# Shaping a minibinder against the ATP synthase epsilon chain

The target was the ATP synthase epsilon chain from Mucispirillum, or possibly one domain of it.

Target sequence: MADKLFLELVSPEKLLVSSEVDNVFAVGLCGAFGLYPDHSPFCTELVPCVLTYAIGQETFKVIVSKGFLAVADNKVNVLVEKAVYVKDIDAAKIKAEYDVLSAELAGEIADNDIRREKETALKFCETALNN

Starting binder sequence: GRRRRKSAWLIIRVAARGFSGDDDEEEIEEIVEDEDLDDEEELRKLLPLAYEKLRENVRRLGLDEEMFSRMWNFVRGQIYKIFRRRREERRRRQ

Predicted structure:
Amino acid sequence: MADKLFLELVSPEKLLVSSEVDNVFAVGLCGAFGLYPDHSPFCTELVPCVLTYAIGQETFKVIVSKGFLAVADNKVNVLVEKAVYVKDIDAAKIKAEYDVLSAELAGEIADNDIRREKETALKFCETALNN
Amino acid sequence: GRRRRKSAWLIIRVAARGFSGDDDEEEIEEIVEDEDLDDEEELRKLLPLAYEKLRENVRRLGLDEEMFSRMWNFVRGQIYKIFRRRREERRRRQ
């Protein structure tokens, strides 16, 4: 009987988390969800959100962008475009990026894929600033 | 260098591993560690392999085609971003 999950949280820049954890909480397309040991196989697209995991009595919070989460056999694999621990957020830098993205989205963007990419980036900034 | 290949390989490995077993890592390692491949040849070999492994995992998990399509677009995009950064770095060094 397993009493831990193994979480790997990866972005193109680095492997941010690779550790045994007690649980994982995140937000997918269908809403917020929590994962505990022995969870059935599950996969979802993630929206920009706060991903939370616990080790003992300690709780860790990571701002994640668009990506995917899959759980099977007590292994939780998360692949996201961006991730940063809440404690490491540079609020001034995020605010500056938010203002740039907001101005760009107020103008014309002919390419729908570029517009959606900027909207996702804006949501990431918003999530980070509200924490 | 080898560290940069390892970083690109790590992202590709995690995408493949997150939805497949450890044996898939050996196939990916063979491609990433082949020093005779340029970026285009490496990408040409990695994309079909990543696609195939992702499709196998989607079947195993019982996911529908819409989810598969979204996952593939995301994984492919991350792989291309890795190679774009490698190309930009080479241009700066020339």

No experiments were involved; all structures and binding effects here are computational predictions.

The 94-residue binder lay against the target's strands and adjoining loops, chiefly through two helices. On helix 1, Leu10 met target Leu15, Ile11 covered target Val10, Ser11, Pro12 and Leu79, Val14 touched target Val10, and Phe19 touched target Ala70. Binder Leu63, in a loop, reached target Cys43.

On helix 4, Met71 rested against target Cys43 and Phe68, Phe74 spanned target Gly67, Phe68, Leu79, Val80 and Glu81, and Gln78 met target Pro12. Binder Arg17, Arg70, Lys81 and Arg85 formed salt bridges with target Glu8, Glu45, Glu81 and Glu13, respectively.

A script chose the replacements, each time altering the current lead, the best design so far. Replacements always refer to the binder.

## Trial 1: Phe74Ser

With Phe74Ser applied, predicted binding was greatly reduced. The variant could not be placed reliably on the target. Small, polar serine presumably left bare the greasy surface that the ring had covered around target Phe68 and Leu79.

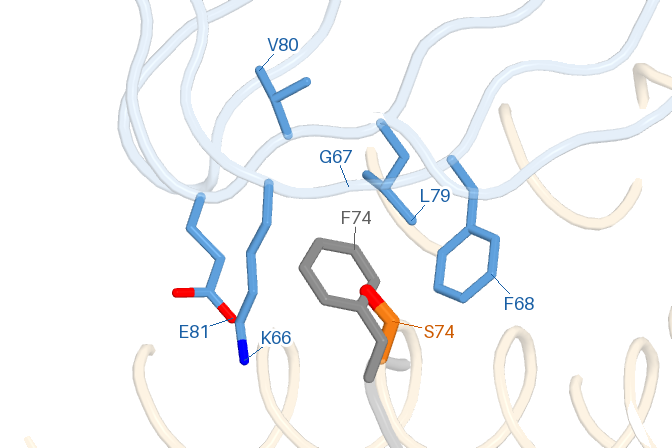
Phe74Ser near target Phe68, Leu79 and Val80, with the old side chain gray, the new one orange and target residues blue. Dashes in these pictures mark polar contacts in a single prediction; a bond that most other predictions lack is treated as absent in the text.

## Trial 2: Ile11His and Phe74Tyr

Ile11His with Phe74Tyr ranked below the current lead in predicted binding. No dependable pose emerged. Both replacements brought polar groups to positions touching target Leu79, and burying such groups without hydrogen-bond partners is costly. Either could have been responsible.

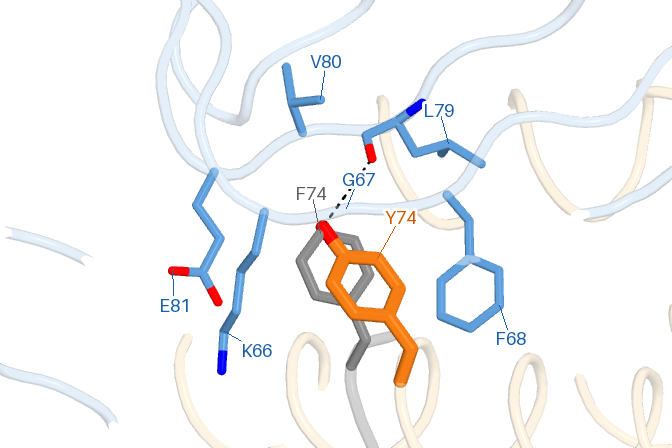
Phe74Tyr beside target Gly67, Phe68 and Leu79.

## Trial 3: Arg70Ile and Lys81Ala

The modelled grip of the Arg70Ile, Lys81Ala variant loosened, and its placement was uncertain. Neither new side chain could form the old salt bridges to target Glu45 and Glu81, a plausible but shared explanation.

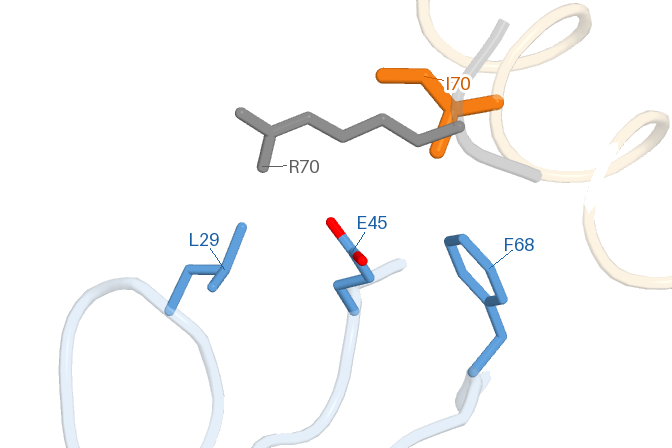
Arg70Ile near target Leu29, Glu45 and Phe68.

## Trial 4: Leu61Glu

Once the binder acquired Leu61Glu, the complex was predicted to be about as stable as before. Leucine, on helix 3, had only grazed target Pro41 and Cys43, and glutamate made no lasting contact. Elsewhere, gains and losses may have cancelled: binder Ile11 lost target Val10, Ser11 and Pro12, while binder Leu10, Met67 and Gln78 gained contacts. The starting design remained the current lead.

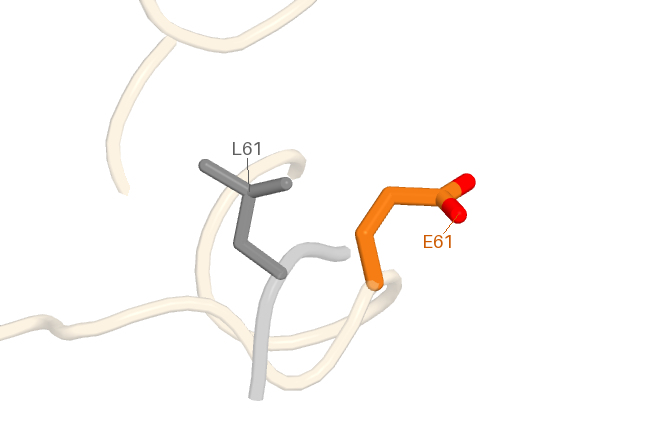
Leu61Glu, with the old binder laid onto the new pose and no target residue near enough to draw.

## Trial 5: Val14Ile and Phe74Tyr

Val14Ile with Phe74Tyr weakened predicted binding. Without a trustworthy pose, crowding by the larger isoleucine at target Val10 was only a possibility. Tyrosine's hydroxyl was a recurring suspect, but again it had not been tried alone.

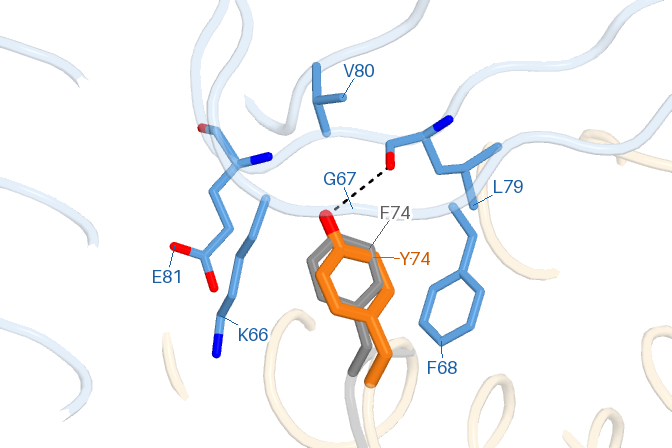
Phe74Tyr among target Phe68, Leu79, Val80 and Glu81.

## Trial 6: Phe19Leu, Phe74Leu and Lys81Asn

With Phe19Leu, Phe74Leu and Lys81Asn applied, binding was expected to fall. No clear arrangement was found. The leucines kept nonpolar character near target Ala70 and Phe68 but offered less surface than the rings, and asparagine removed the charge facing target Glu81. These effects could not be separated.

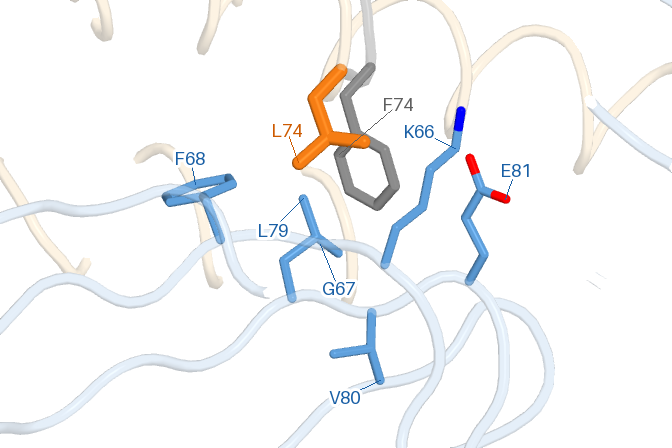
Phe74Leu near target Gly67, Phe68 and Leu79.

## Trial 7: Leu61Arg and Arg70Tyr

The calculations placed Leu61Arg with Arg70Tyr below the current lead. The pose was unresolved. Since position 61 had tolerated glutamate, losing the bridge to target Glu45 was a reasonable suspect, though arginine's bulk or opposite charge could also have mattered.

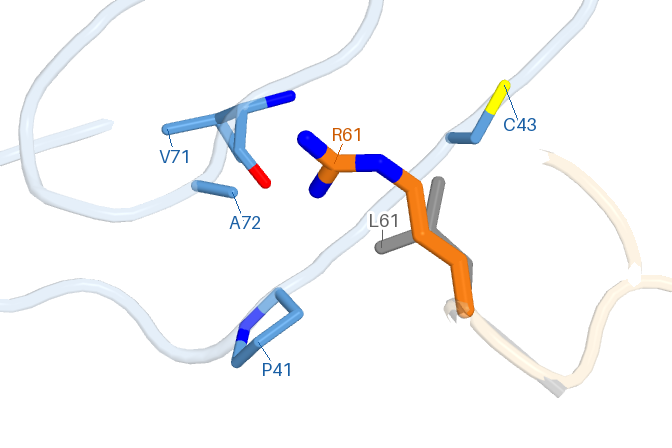
Leu61Arg near target Pro41 and Cys43, with the variant laid onto the earlier design's pose.

## Trial 8: Ala15Trp, Gly18Ile and Arg70Tyr

The predicted hold of the Ala15Trp, Gly18Ile, Arg70Tyr variant slackened, leaving no credible pose. On helix 1, Ala15 had made no regular contact and Gly18 had just brushed target Ala70 and Asn77. Much larger side chains may not have fitted there, but the charge facing target Glu45 was also gone.

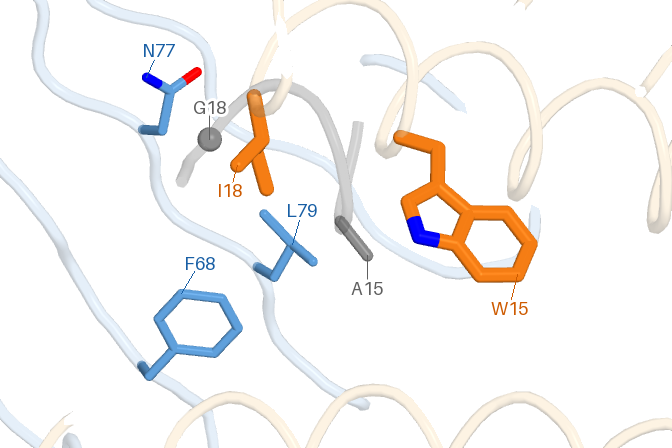
Gly18Ile and Ala15Trp beside target Phe68, Asn77 and Leu79.

## Trial 9: Trp9Lys and Met71Lys

With Trp9Lys and Met71Lys, the complex was predicted to be far less stable. Its geometry could not be established. Lysine at 71 put a charge where methionine had met nonpolar target Cys43 and Phe68. Binder Trp9 had no consistent target contact, although its loss might have disturbed the binder's fold.

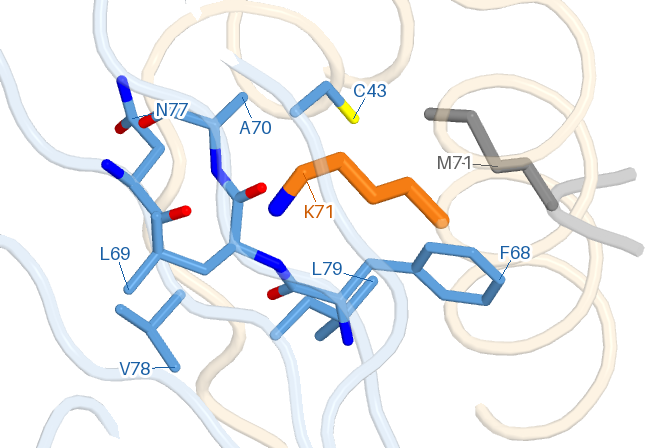
Met71Lys near target Cys43, Phe68 and Leu79, with the variant laid onto the earlier design's pose.

## Trial 10: Phe19Ile, Asp23His and Arg85Lys

Phe19Ile, Asp23His and Arg85Lys together improved predicted binding, and the variant became the current lead. Ile19 still touched target Ala70, Lys85 kept the bridge to target Glu13, and loop position 23 still had no persistent partner. The contacts did not explain the gain.

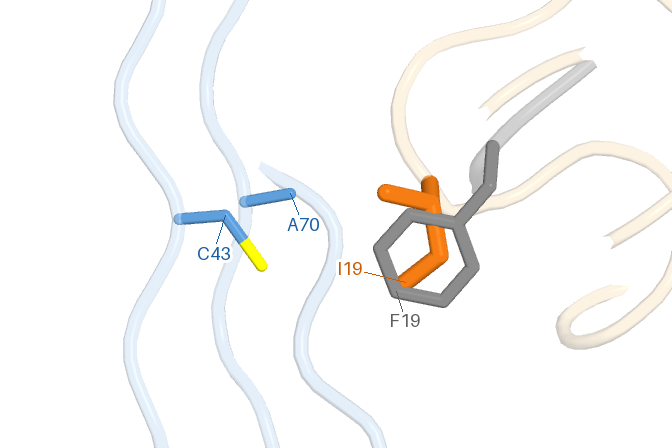
Phe19Ile near target Cys43 and Ala70.

## Trial 11: Phe74Met

With Phe74Met applied, computed binding was reduced. Methionine retained target Gly67, Phe68 and Leu79 but lost Val80 and Glu81. Binder Lys81 also lost its salt bridge, although binder Gln78 gained a hydrogen bond to the backbone of target Val80. Being nonpolar was apparently insufficient here; the ring's breadth seemed to matter.

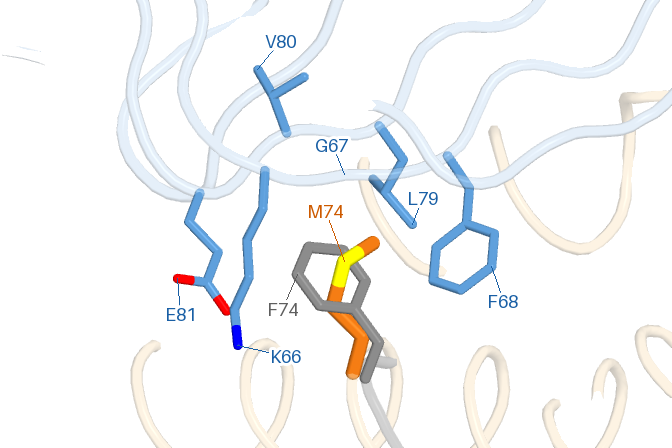
Phe74Met among target Phe68, Leu79, Val80 and Glu81.

## Trial 12: Ile11His and Arg70Lys

Ile11His with Arg70Lys fell below the current lead in predicted binding. Histidine kept target Val10 and Pro12 and traded Ser11 for Glu13, hydrogen-bonding to its backbone. Lys70 lay against target Phe68 instead of bridging to Glu45. Keeping a positive charge had not preserved the bridge, though either replacement could have caused the decline.

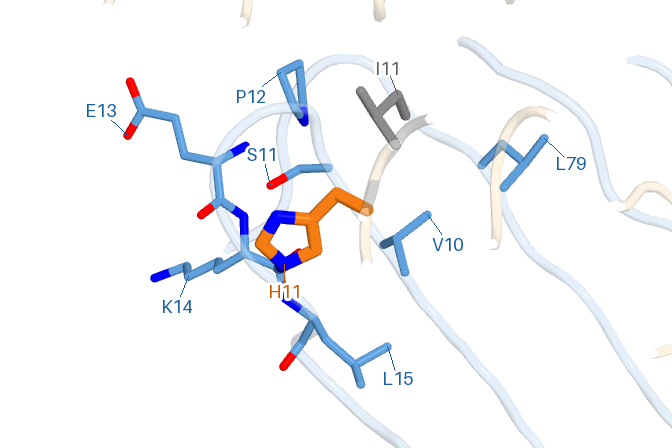
Ile11His near target Val10, Pro12 and Glu13.

## Trial 13: Ser20Asn, Val75Thr and Lys81Ile

The Ser20Asn, Val75Thr, Lys81Ile variant had a looser predicted grip. Position 20 lost target Ala72, Thr75 pressed against target Leu79 where valine had hardly reached, and Ile81 exchanged the bridge to target Glu81 for contact with Pro12. New links from binder Arg13 to target Glu8 and binder Val14 to target Asn77 apparently did not compensate.

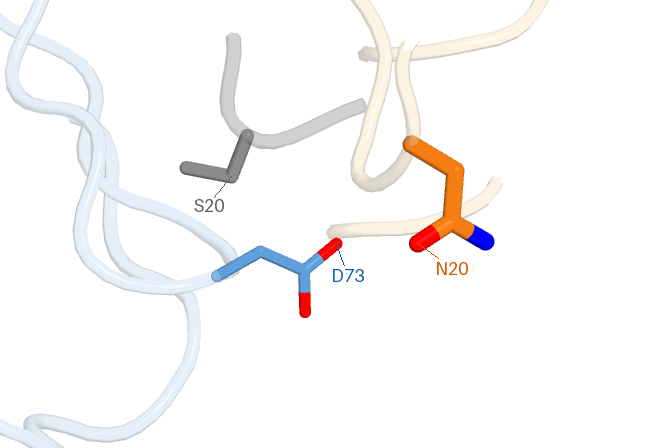
Ser20Asn near target Asp73, with the old binder laid onto the new pose.

## Trial 14: Met67Glu

After Met67Glu, the modelled complex was roughly as stable as before, and the current lead was retained. Position 67, on helix 4, lost its contact with target Phe68, while binder Leu61 took over target Cys43 from binder Leu63 and Met71. This methionine's contact appeared dispensable.

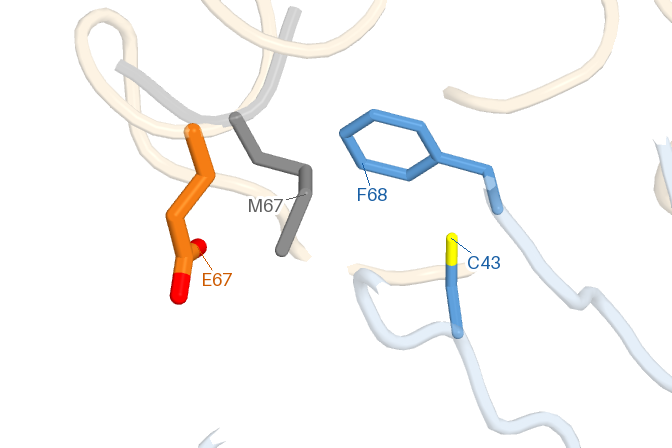
Met67Glu near target Cys43 and Phe68.

## Trial 15: Met71Asp

Met71Asp sharply weakened predicted binding. No reliable pose remained. Short, charged aspartate is costly to strip of water and probably could not replace methionine against target Cys43 and Phe68. Made alone, this replacement showed that position 71 was much more sensitive than position 67.

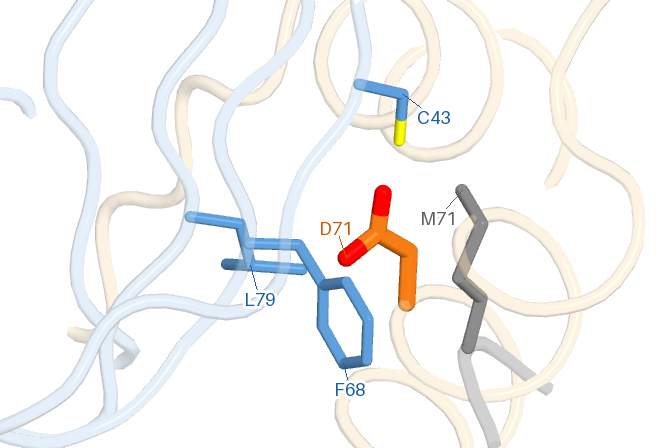
Met71Asp near target Cys43, Phe68 and Leu79, with the variant laid onto the earlier design's pose.

## Trial 16: Arg13Leu, Arg17Tyr and Leu63Lys

With Arg13Leu, Arg17Tyr and Leu63Lys applied, predicted binding declined. Position 17 lost its bridge to target Glu8, position 63 lost target Cys43, and binder Val14 left target Val10. None of the new side chains engaged the target consistently, so the losses seemed to go unrepaid.

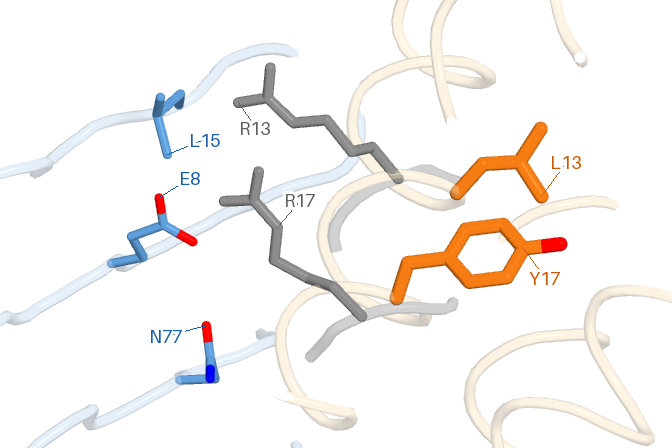
Arg17Tyr and Arg13Leu near target Glu8, Leu15 and Asn77.

## Trial 17: Gly18Ala and Gln78Phe

Gly18Ala with Gln78Phe ranked above the current lead in predicted binding and replaced it. Glycine had scarcely touched target Asn77, whereas alanine fitted against Phe68, Asn77 and Leu79. Glutamine had met only target Pro12, whereas phenylalanine also covered Val10, Ser11, Leu79 and Val80.

The pose shifted: binder Val14 gained target Glu8 and Asn77 and binder Leu61 gained target Phe42, while binder Leu63 and Met67 lost contacts. Fuller burial of nonpolar surface probably helped, as might alanine's preference for helices, but neither replacement was tested alone.

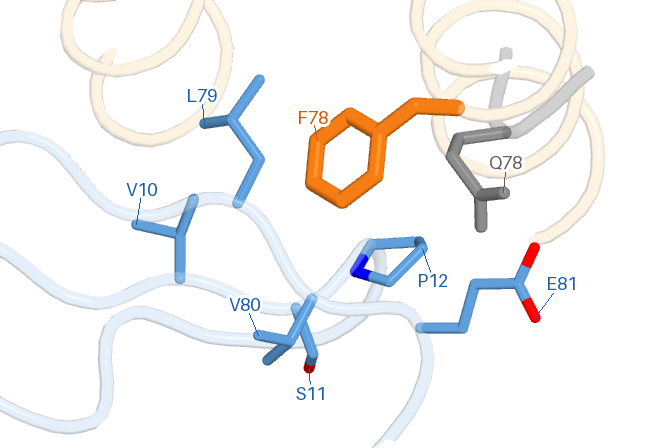
Gln78Phe among target Val10, Pro12, Leu79 and Val80.

## Trial 18: Ile12Val, His23Gln and Met71Lys

The computed grip of the Ile12Val, His23Gln, Met71Lys variant loosened drastically, and its position was uncertain. Binder positions 12 and 23 had lacked stable contacts, whereas Met71 had lain against target Cys43, Thr44 and Phe68. Given the aspartate result, charge at 71 was the likeliest cause.

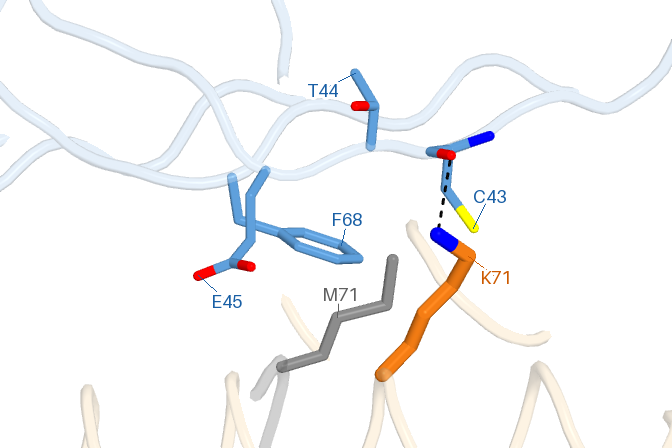
Met71Lys beside target Cys43, Thr44 and Phe68.

## Trial 19: Leu10Arg

With Leu10Arg, the complex was predicted to be more stable, and this variant became the current lead. Leucine had by then lost regular contact with the target, while arginine lay against target Leu15. Its long hydrocarbon stem may have restored that contact while leaving the charged tip in water.

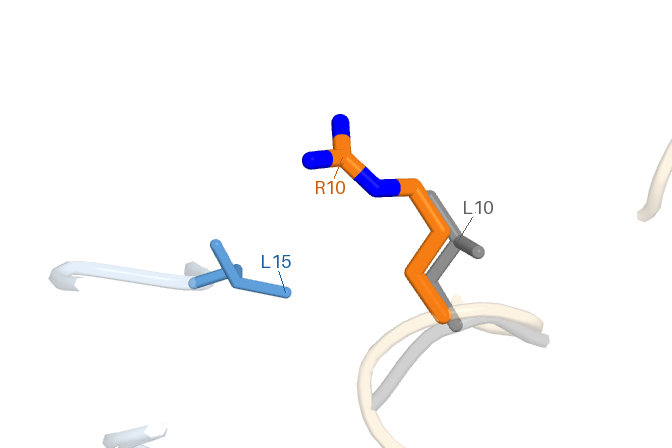
Leu10Arg beside target Leu15.

## The resulting design

The best design carried Leu10Arg, Gly18Ala, Phe19Ile, Asp23His, Gln78Phe and Arg85Lys. Its predicted binding far exceeded that of the start, and its interface was modelled with confidence.

Final binder sequence: GRRRRKSAWRIIRVAARAISGDHDEEEIEEIVEDEDLDDEEELRKLLPLAYEKLRENVRRLGLDEEMFSRMWNFVRGFIYKIFRKRREERRRRQ

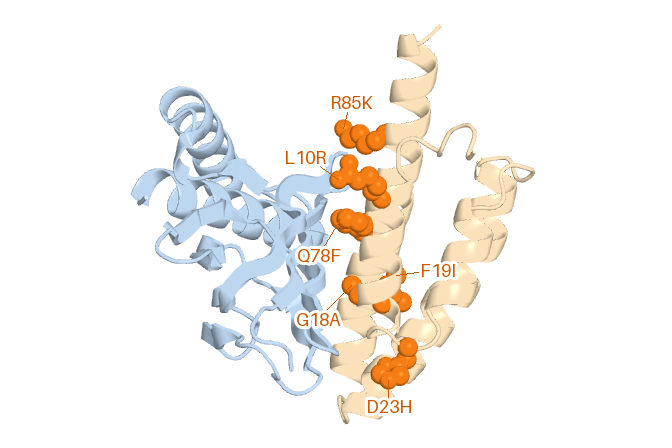
The whole final complex, with the target pale blue, the binder pale orange and side chains differing from the start as orange spheres.

## What this target wants from a binder

The predictions favored nonpolar cover over the target surface around Cys43, Phe68 and Leu79. The firmest evidence supported binder Met71 and Phe74: an uncharged, hydrophobic side chain at 71 and a broad aromatic ring at 74. Small Ala18 and aromatic Phe78, supported as a pair, extended that cover toward target Asn77 and Pro12. Binder Ile11 and Val14 supplied nonpolar contact with target Val10, and long Arg10 reached target Leu15.

At the edges, the predictions favored keeping binder Arg70 and Lys81 opposite target Glu45 and Glu81, although neither was ever changed alone. Binder positions 61 and 67 each tolerated glutamate without predicted benefit.

Above all, the predictions argued against charge at binder position 71 and smaller or more flexible side chains at 74. Less certainly, they disfavored tyrosine at 74, histidine at 11 and bulky side chains at 15 and 18.